How can a small protein hold on to a helical surface where nonpolar patches lie among long, charged side chains? Covering the patches releases ordered water, but any charge buried along with them needs a partner. This is the problem posed by our target, a bacterial four helix bundle protein.

The target sequence: MKENLLKEKSTKFAIRIINLYKYLRDCKKETILSKQILRSGTSIGANIREAIYAESHLDFIHKYSISQKECSETEYWLYLLQQTEYISDEQYESINTDCLEILKLLTATIVKLKNNGNIP

The starting design, a minibinder of 69 residues: MSKSEKEKLVDKIVNEYSDKIKEKLGGNMSEKDIEVIKDVFKDKLLEQANKDGKEKALRKKLKFLIEAL

Backbone model:
């Protein structure tokens, strides 16, 4: 099921973001943007897991939408880290690909639920 | 609840879960790493408190943050 895949991918991504934070802090002495990405990147999975306990389809879609927003914020922080040369183009592409994969799965699920449930 | 009261409650709750956070992150995380994660979770709980600051709601949010690690 896509929900199990999302749980697995978002936890793996959260760990990757924590390791990115440690790298930026220890090797690049960067702690401002890295703390922001730590916050947004670890929230993605939390909202996915909250959705499992949703009381309605609207509540479920809302929780997934929050995860989408956290993905978008994480993309922004990654972009800034790349543009300020704190991470290489290769590091940016690799990490951002994982983030976009989660975003695509969230989007596809929301679209499917809105079409099936006729929810705005 | 005042801003100061929200901050004190959030600090109390996150500090209670320190051992669970350490357990989820594993042995490769320093105390400094754990404190940063706790600070991040405190910020998220303060956001939650602006919507629903009841202790039960804050604990629920924190449990999901930890579960997602």
């Amino acid at each position: 099921m896509k929900e199990n895949l999302l749980k697995e991918k978002s936890t793996k991504f959260a760990i990757r973001i924590i390791n990115l934070y440690k790298y930026l802090r220890d090797c690049k002495k960067e702690t401002i943007l890295s703390k922001q990405i730590l916050r947004s990147g670890t929230s993605i999975g939390a909202n996915i897991r909250e959705a499992i306990y949703a009381e309605s389809h609207l509540d479920f879609i809302h929780k997934y939408s929050i995860s989408q927003k956290e993905c978008s914020e994480t993309e922004y922080w990654l972009y800034l880290l790349q543009q300020t040369e704190y991470i290489s183009d290769e590091q940016y592409e690799s990490i951002n690909t994982d983030c976009l994969e989660i975003l695509k799965l969230l989007t596809a699920t929301i679209v499917k639920l809105k079409n099936n449930g006729n929810i705005p | 609840m005042s801003k100061s009261e929200k901050e004190k409650l959030v600090d109390k709750i996150v500090n209670e879960y320190s051992d669970k956070i350490k357990e989820k992150l594993g042995g490769n995380m320093s105390e400094k790493d754990i404190e940063v994660i706790k600070d991040v979770f405190k910020d998220k709980l303060l956001e939650q408190a602006n919507k629903d600051g009841k202790e039960k709601a804050l604990r629920k949010k924190l449990k999901f943050l930890i579960e997602a690690l």

All structures here are computed, as is every verdict on whether a change strengthens, weakens or maintains binding; none is measured. Each mutant is made from, and compared with, the best design so far, called the reference. Changes are always in the binder.

Q: Binder Leu25 grazes target Ile18, while in the binder's third helix Phe64 lies against target Ala46, Arg49, Glu50 and Tyr53. Binder Ala68 rests on target Gly45 and Ala46, with a backbone hydrogen bond to Thr11. What follows from L25P, F64Y and A68L together?

A: Predicted affinity decreases sharply, and no reliable bound arrangement emerges. Proline may disrupt the first helix, or leucine may crowd a close approach to the target, but the effects cannot be separated.

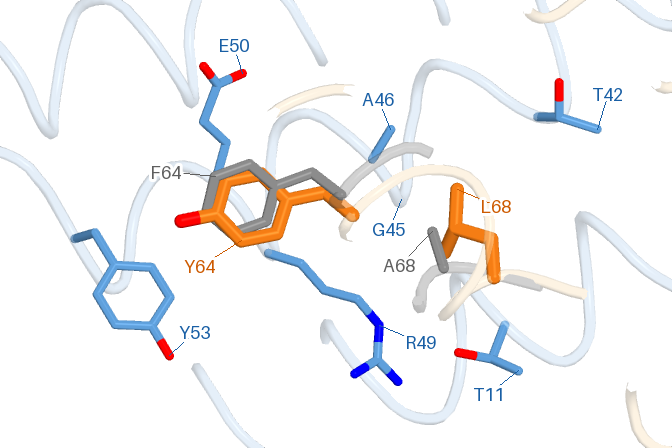
A68L and F64Y near target Thr11, Gly45, Ala46 and Tyr53, with old side chains gray, new ones orange and target residues blue. In every panel, a dashed line is a polar contact in that particular model; some don't hold up in repeat predictions, and the text doesn't count them.

Q: In the binder's second helix, Val40 nestles against target Lys35, Leu38 and Arg39. Binder Lys44 leans on the like-charged target Arg39, hydrogen-bonds to Ser43 and forms a salt bridge with Glu70. How do V40A and K44L fare?

A: The modelled interface deteriorates greatly, leaving the binder's placement uncertain. Alanine plausibly gives up valine's packing, and leucine cannot make lysine's polar contacts, though this mutant does not tell us which matters.

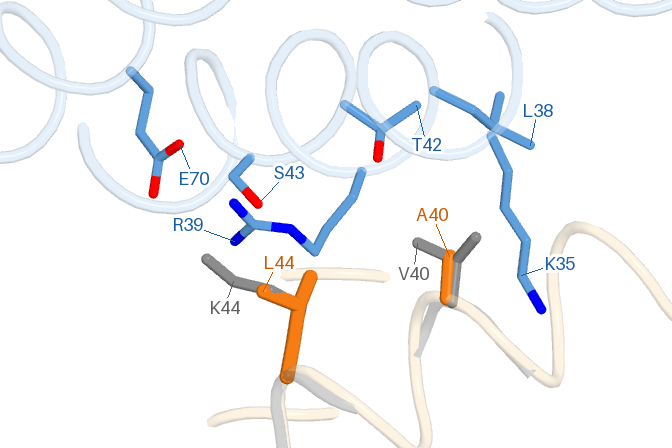
K44L and V40A overlaid on the reference pose, near target Lys35, Leu38, Arg39 and Glu70.

Q: Binder Phe41, also in the second helix, only brushes target Thr42. What does F41W do?

A: Predicted affinity increases, and this mutant becomes the reference. Trp41 both presses against target Thr42 and hydrogen-bonds to it. A larger ring bearing an NH suits threonine, which offers a methyl and a hydroxyl. That gain apparently outweighs the loss of contacts from binder Ile37 to target Leu38 and from binder Lys44 to target Ser43.

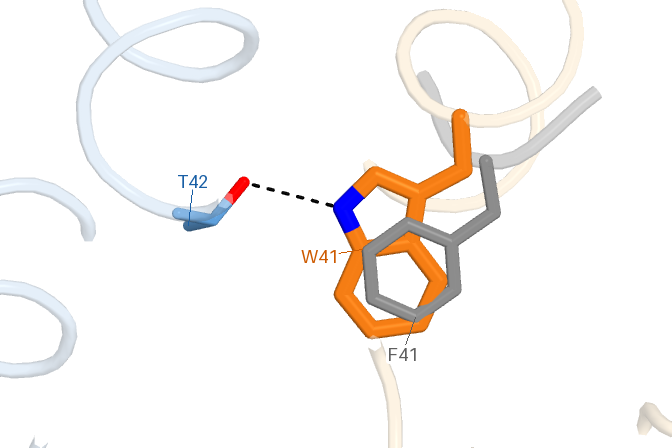
F41W beside target Thr42.

Q: Binder Glu47 forms a salt bridge from the second helix to target Arg39, and the terminal Leu69 lightly meets target Thr11, Ala14 and Ile18. What about E47Q with L69A?

A: There is a large decrease in predicted affinity, with no dependable pose. Removing the charge, shortening the nonpolar end, or both could be responsible.

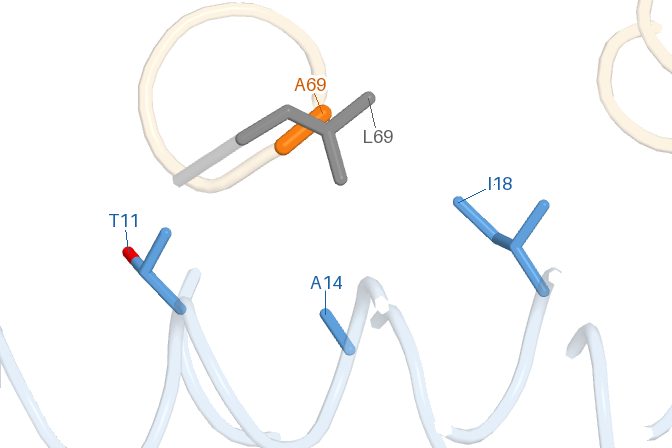
L69A superimposed on the reference pose, near target Thr11, Ala14 and Ile18.

Q: Binder Phe64 spans target Ala46, Arg49, Glu50 and Tyr53. What happens with F64N alone?

A: The modelled interface deteriorates markedly. Asn64 still reaches target Ala46 and Glu50 but no longer Arg49 or Tyr53, and binder Val40 loses target Lys35. A small polar amide probably cannot replace a broad ring lying across these side chains.

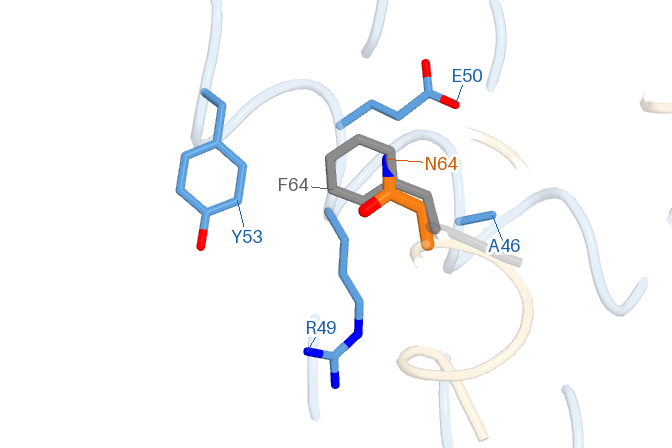
F64N among target Ala46, Arg49, Glu50 and Tyr53.

Q: Binder Lys44 contacts target Arg39 and Glu70. In the third helix, binder Lys60 skims target Glu50, and Leu65 sits on target Ala46. Where do K44Q, K60R and L65V lead?

A: Predicted affinity decreases steeply, and the complex cannot be placed with confidence. Valine's shorter reach and weaker preference for helices may contribute, but no change is isolated.

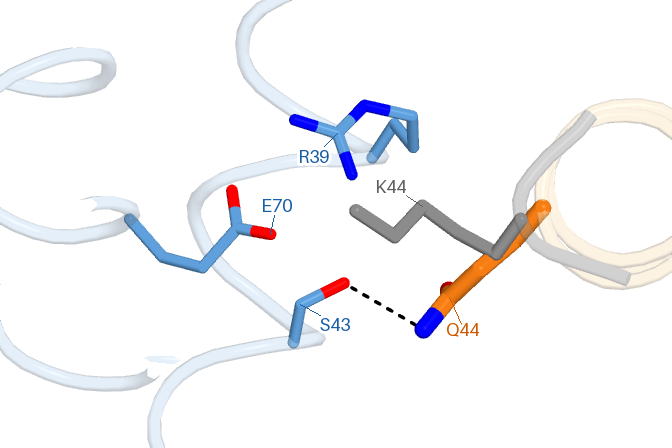
K44Q near target Arg39, Ser43 and Glu70.

Q: Binder Phe64 covers the patch around target Ala46 and Tyr53, while Leu69 just reaches target Thr11, Ala14 and Ile18. What comes of F64Y with L69H?

A: The modelled interface deteriorates severely, without a trustworthy pose. Both changes add polar groups to nonpolar positions, so the cost of burying either is a possible cause.

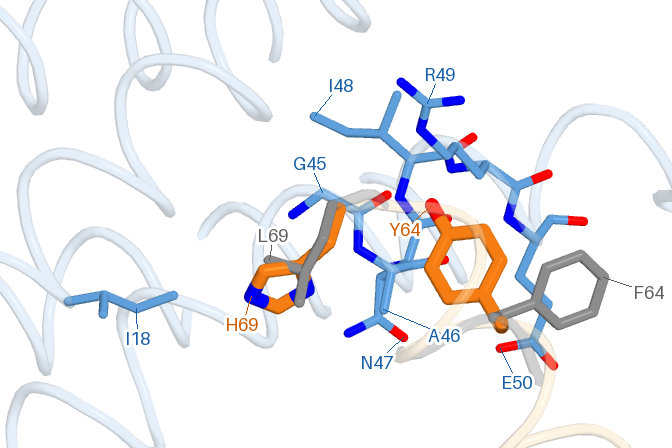
F64Y and L69H laid over the reference pose, near target Ile18, Ala46, Arg49 and Glu50.

Q: The binder's loop residue Met29 lies on target Ile18 and Lys22. Nearby, binder Lys32 sits close to the like-charged target Arg25, and Asp33 makes salt bridges with target Lys22 and Arg25. What is the effect of M29Q, K32E and D33A?

A: A large decrease in predicted affinity results, and the bound geometry is unresolved. Any relief of repulsion at position 32 may be overwhelmed by losing a nonpolar contact and the aspartate's charge pairing.

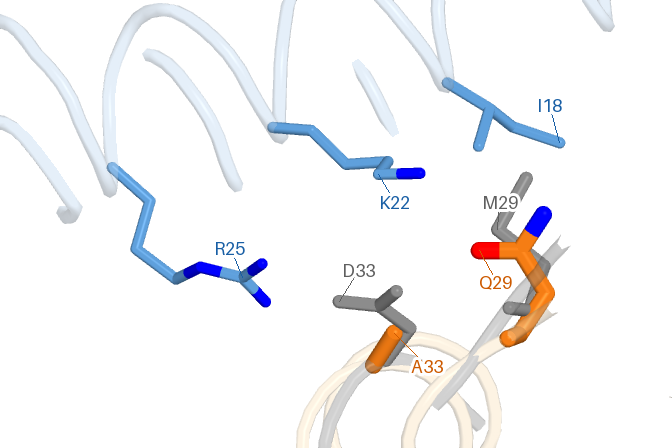
M29Q and D33A overlaid on the reference pose, beside target Ile18, Lys22 and Arg25.

Q: Binder Ile37, in the second helix, rests against target Ile18. Does I37V make a difference?

A: Predicted affinity decreases. Val37 gives up target Ile18 and only grazes Leu38, suggesting that isoleucine's extra carbon helps it reach this nonpolar patch.

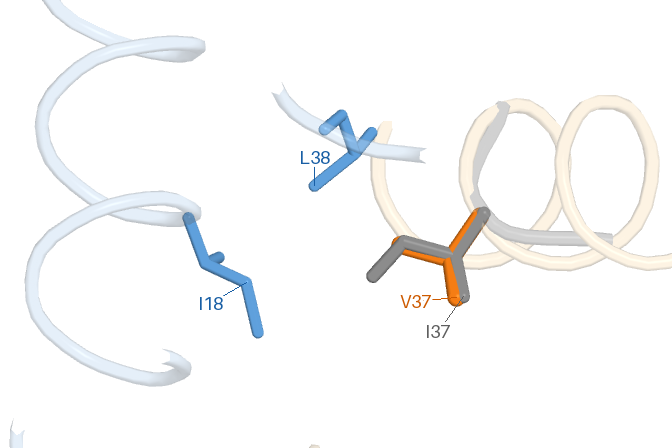
I37V with target Ile18 and Leu38.

Q: Binder Trp41 packs and hydrogen-bonds at target Thr42, and Phe64 covers target Ala46, Arg49, Glu50 and Tyr53. How does the design respond to W41T and F64V?

A: Its modelled interface deteriorates greatly, and no convincing pose is found. Both rings give way to short, branched side chains, which probably leave target surface uncovered.

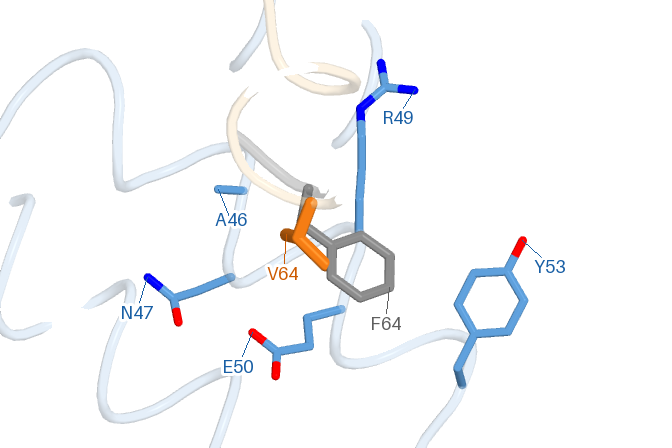
F64V superimposed on the reference pose, near target Ala46, Arg49, Glu50 and Tyr53.

Q: Binder Leu25 and Ile37 meet target Ile18, the former only faintly, and binder Ala68 lies by target Thr11, Gly45 and Ala46. What do L25A, I37N and A68I bring?

A: Predicted affinity decreases heavily, with the binder's position left in doubt. Less nonpolar cover for target Ile18 and excess bulk opposite Gly45 are both plausible explanations.

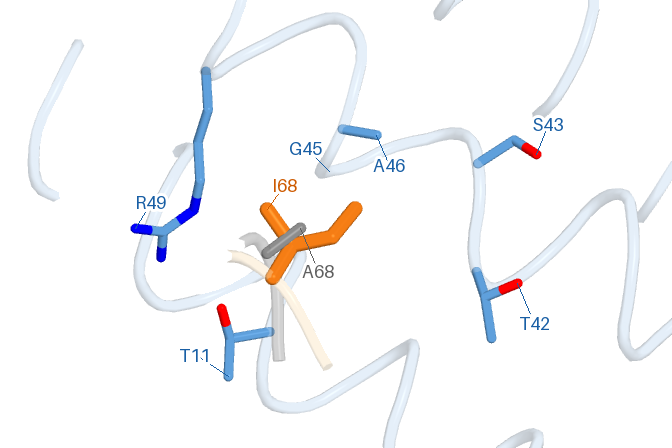
A68I laid over the reference pose, near target Thr11, Gly45 and Ala46.

Q: Binder Glu67, late in the third helix, leans on target Arg49. What should we expect from E67D?

A: Predicted affinity is essentially unchanged, and the reference stays. Asp67 has a backbone hydrogen bond with target Arg49 in place of the packing, so the acid's length seems to matter little.

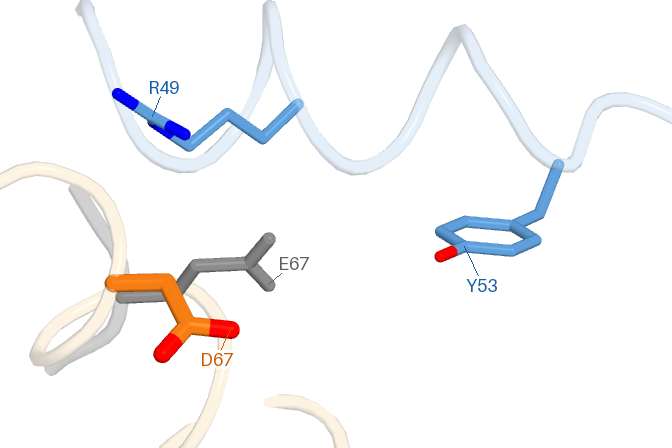
E67D beside target Arg49 and Tyr53.

Q: With binder Ile37 against target Ile18 and binder Glu67 against target Arg49, how does I37V combine with E67R?

A: The modelled interface deteriorates sharply. Val37 merely brushes target Leu38, Arg67 hardly engages target Arg49 and Tyr53, and binder Asp33 loses its packing against target Lys22. Since I37V alone costs less, placing arginine beside arginine likely adds a penalty.

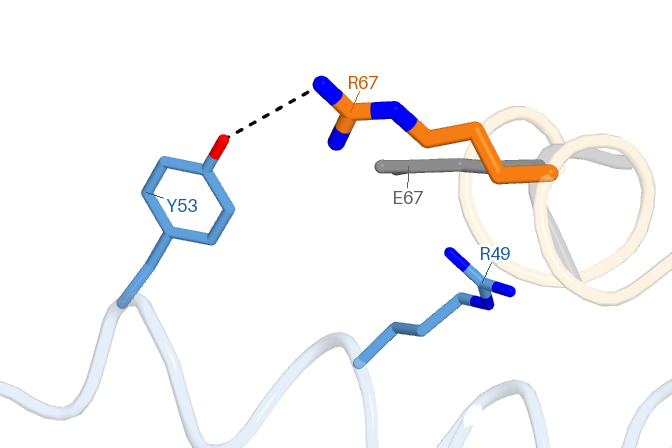
E67R beside target Arg49 and Tyr53.

Q: Binder Val10, in the first helix, has no lasting target contact, whereas Met29 lies on target Ile18 and Lys22. What follows from V10A and M29F?

A: The modelled interface improves, and both changes enter the reference. Phe29 keeps methionine's partners, and binder Lys32 now rests against target Arg25. A rigid ring may cover the patch better than a flexible chain, although V10A could also contribute.

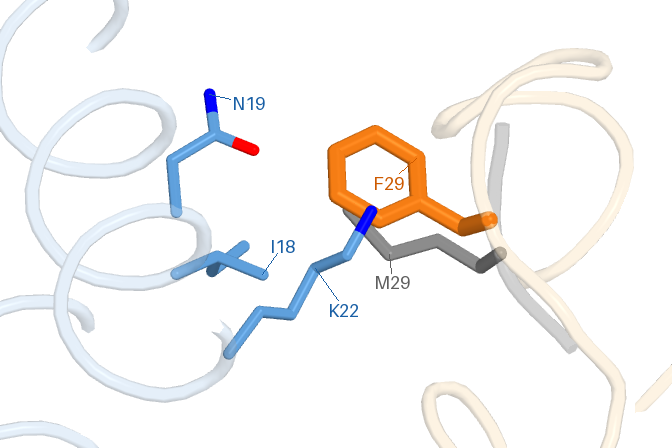
M29F near target Ile18, Asn19 and Lys22.

Q: Binder Ser4, early in the first helix, makes no consistent contact with the target. What does S4E do?

A: Predicted affinity holds about level, and the change is not kept. Glu4 likewise finds no steady partner, presumably because it lies outside the interface.

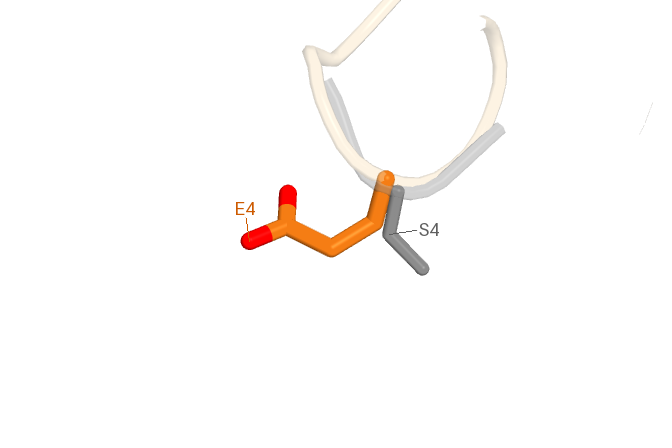
S4E, with no target residue near enough to draw.

Q: Binder Val36 reaches from the second helix to target Tyr21, and Lys44 lies on target Arg39 while pairing with Glu70. The binder's loop residue Lys54 has no regular target partner. How do V36G, K44L and K54S fare?

A: Predicted affinity increases, and all three are carried forward. Gly36 only skims target Tyr21 and Leu38, while Leu44 stays against target Arg39 without the Glu70 salt bridge. Binder Lys32 gains a backbone hydrogen bond to target Arg25 and a salt bridge with Asp26, an acid that binder Asp33 now also approaches. Binder Lys61 loses its salt bridge to target Glu50, and Glu67 its packing against target Arg49.

The binder may be settling differently, with leucine suiting arginine's hydrocarbon stem, but no single change earns the credit. K44L's presence here points to V40A as the likelier liability in their earlier pairing.

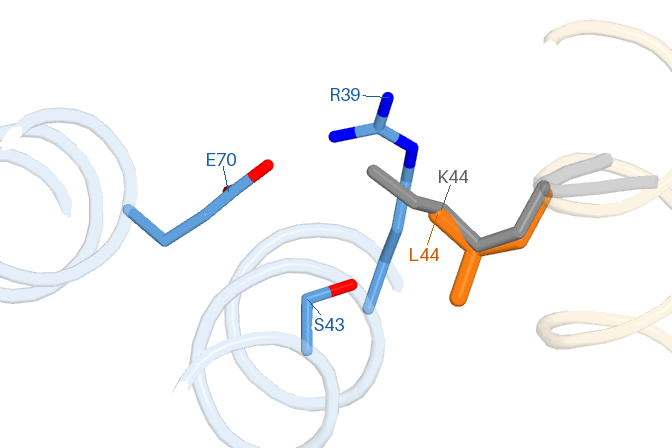
K44L near target Arg39, Ser43 and Glu70.

Q: Binder Phe64 still covers target Ala46, Arg49, Glu50 and Tyr53, and Leu69 grazes target Thr11, Ala14, Ile15 and Ile18. What about F64H with L69H?

A: The modelled interface deteriorates greatly. His64 retains only target Glu50 and Tyr53, while His69 settles on target Ala14 and Thr42. Among other shifts, binder Trp41 loses its packing on target Thr42, and Asn28 its backbone hydrogen bond to target Lys22. As with F64N, a smaller, more polar residue at 64 is suspect, though His69 may also disturb the tryptophan.

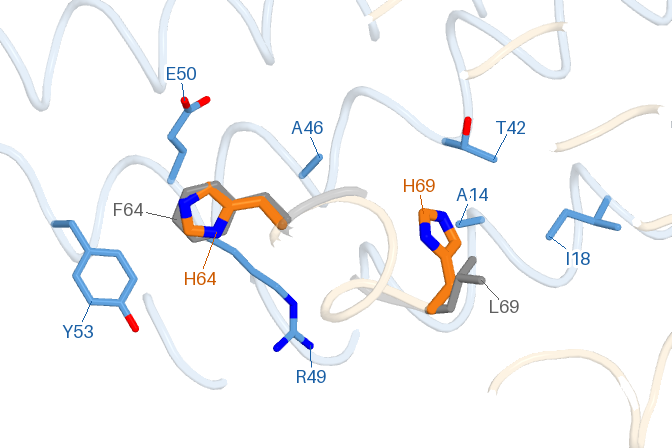
F64H and L69H among target Ala14, Thr42, Glu50 and Tyr53.

Q: Binder Leu65 sits on target Ala46. Does L65F alter anything?

A: Predicted affinity stays much the same, so leucine remains. Phe65 extends across target Thr42, Ser43 and Ala46, but binder Lys60 loses its hold on target Glu50; perhaps gain and loss cancel.

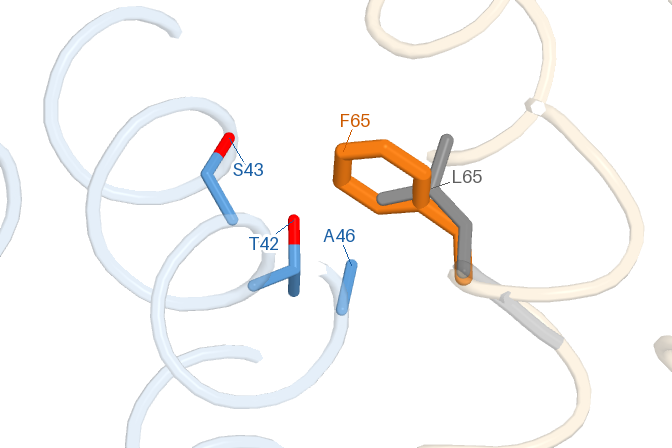
L65F beside target Thr42, Ser43 and Ala46.

Q: Binder Asp33 pairs with target Lys22 and Arg25, but also lies near the like-charged Asp26. What results from D33H?

A: Predicted affinity decreases. His33 rests on target Lys22 and Asp26 and hydrogen-bonds to the latter, but the aspartate's salt bridges are gone, as are binder Lys32's polar links to target Arg25 and Asp26. Contacts gained elsewhere, with target Ile18 and Glu50, apparently do not compensate.

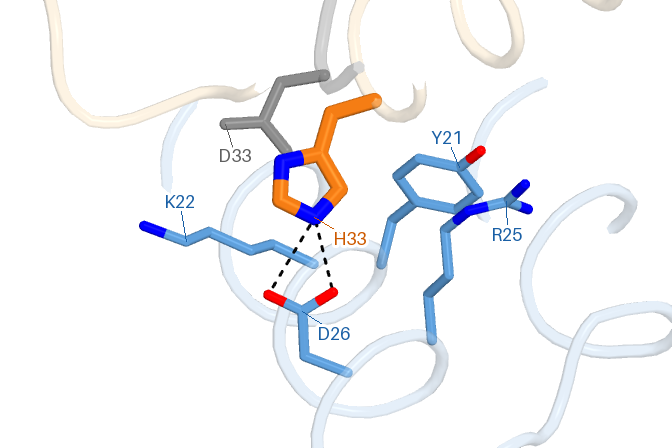
D33H among target Tyr21, Lys22, Arg25 and Asp26.

The best design overall carries V10A, M29F, V36G, F41W, K44L and K54S, and its predicted affinity is far above that of the start.

Its sequence: MSKSEKEKLADKIVNEYSDKIKEKLGGNFSEKDIEGIKDVWKDLLLEQANKDGSEKALRKKLKFLIEAL

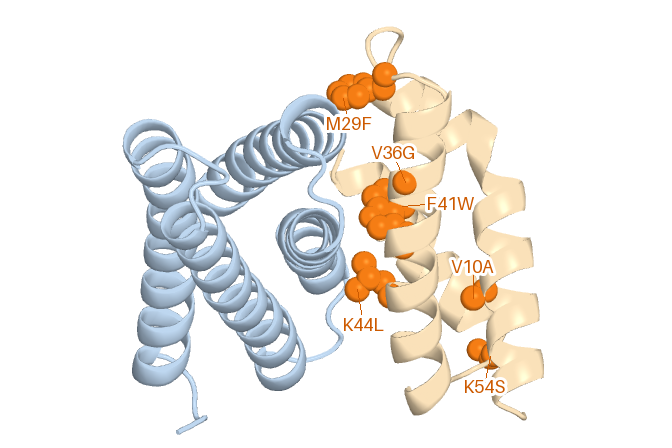
The whole final complex, with the target pale blue, the binder pale orange and side chains that differ from the start as orange spheres.

What, then, does this target want? The predictions favor a nonpolar contact surface edged with complementary charges. Single changes give the clearest guidance: tryptophan at binder position 41 for target Thr42, phenylalanine at 64 for the patch from target Ala46 to Tyr53, isoleucine at 37 for target Ile18 and Leu38, and aspartate at 33 for target Lys22 and Arg25.

Combined changes more tentatively support binder Phe29 over target Ile18, binder Val40, Leu44 and Glu47 around target Arg39, binder Lys32 near target Asp26, and a small Ala68 facing target Gly45. Binder position 65 accepts leucine or phenylalanine, and 67 accepts either acid.

The predictions argue against shrinking binder position 37, putting a smaller or more polar residue at 64, and removing the charge at 33. With less certainty, they also discourage a positive charge at 67 and added bulk at 68.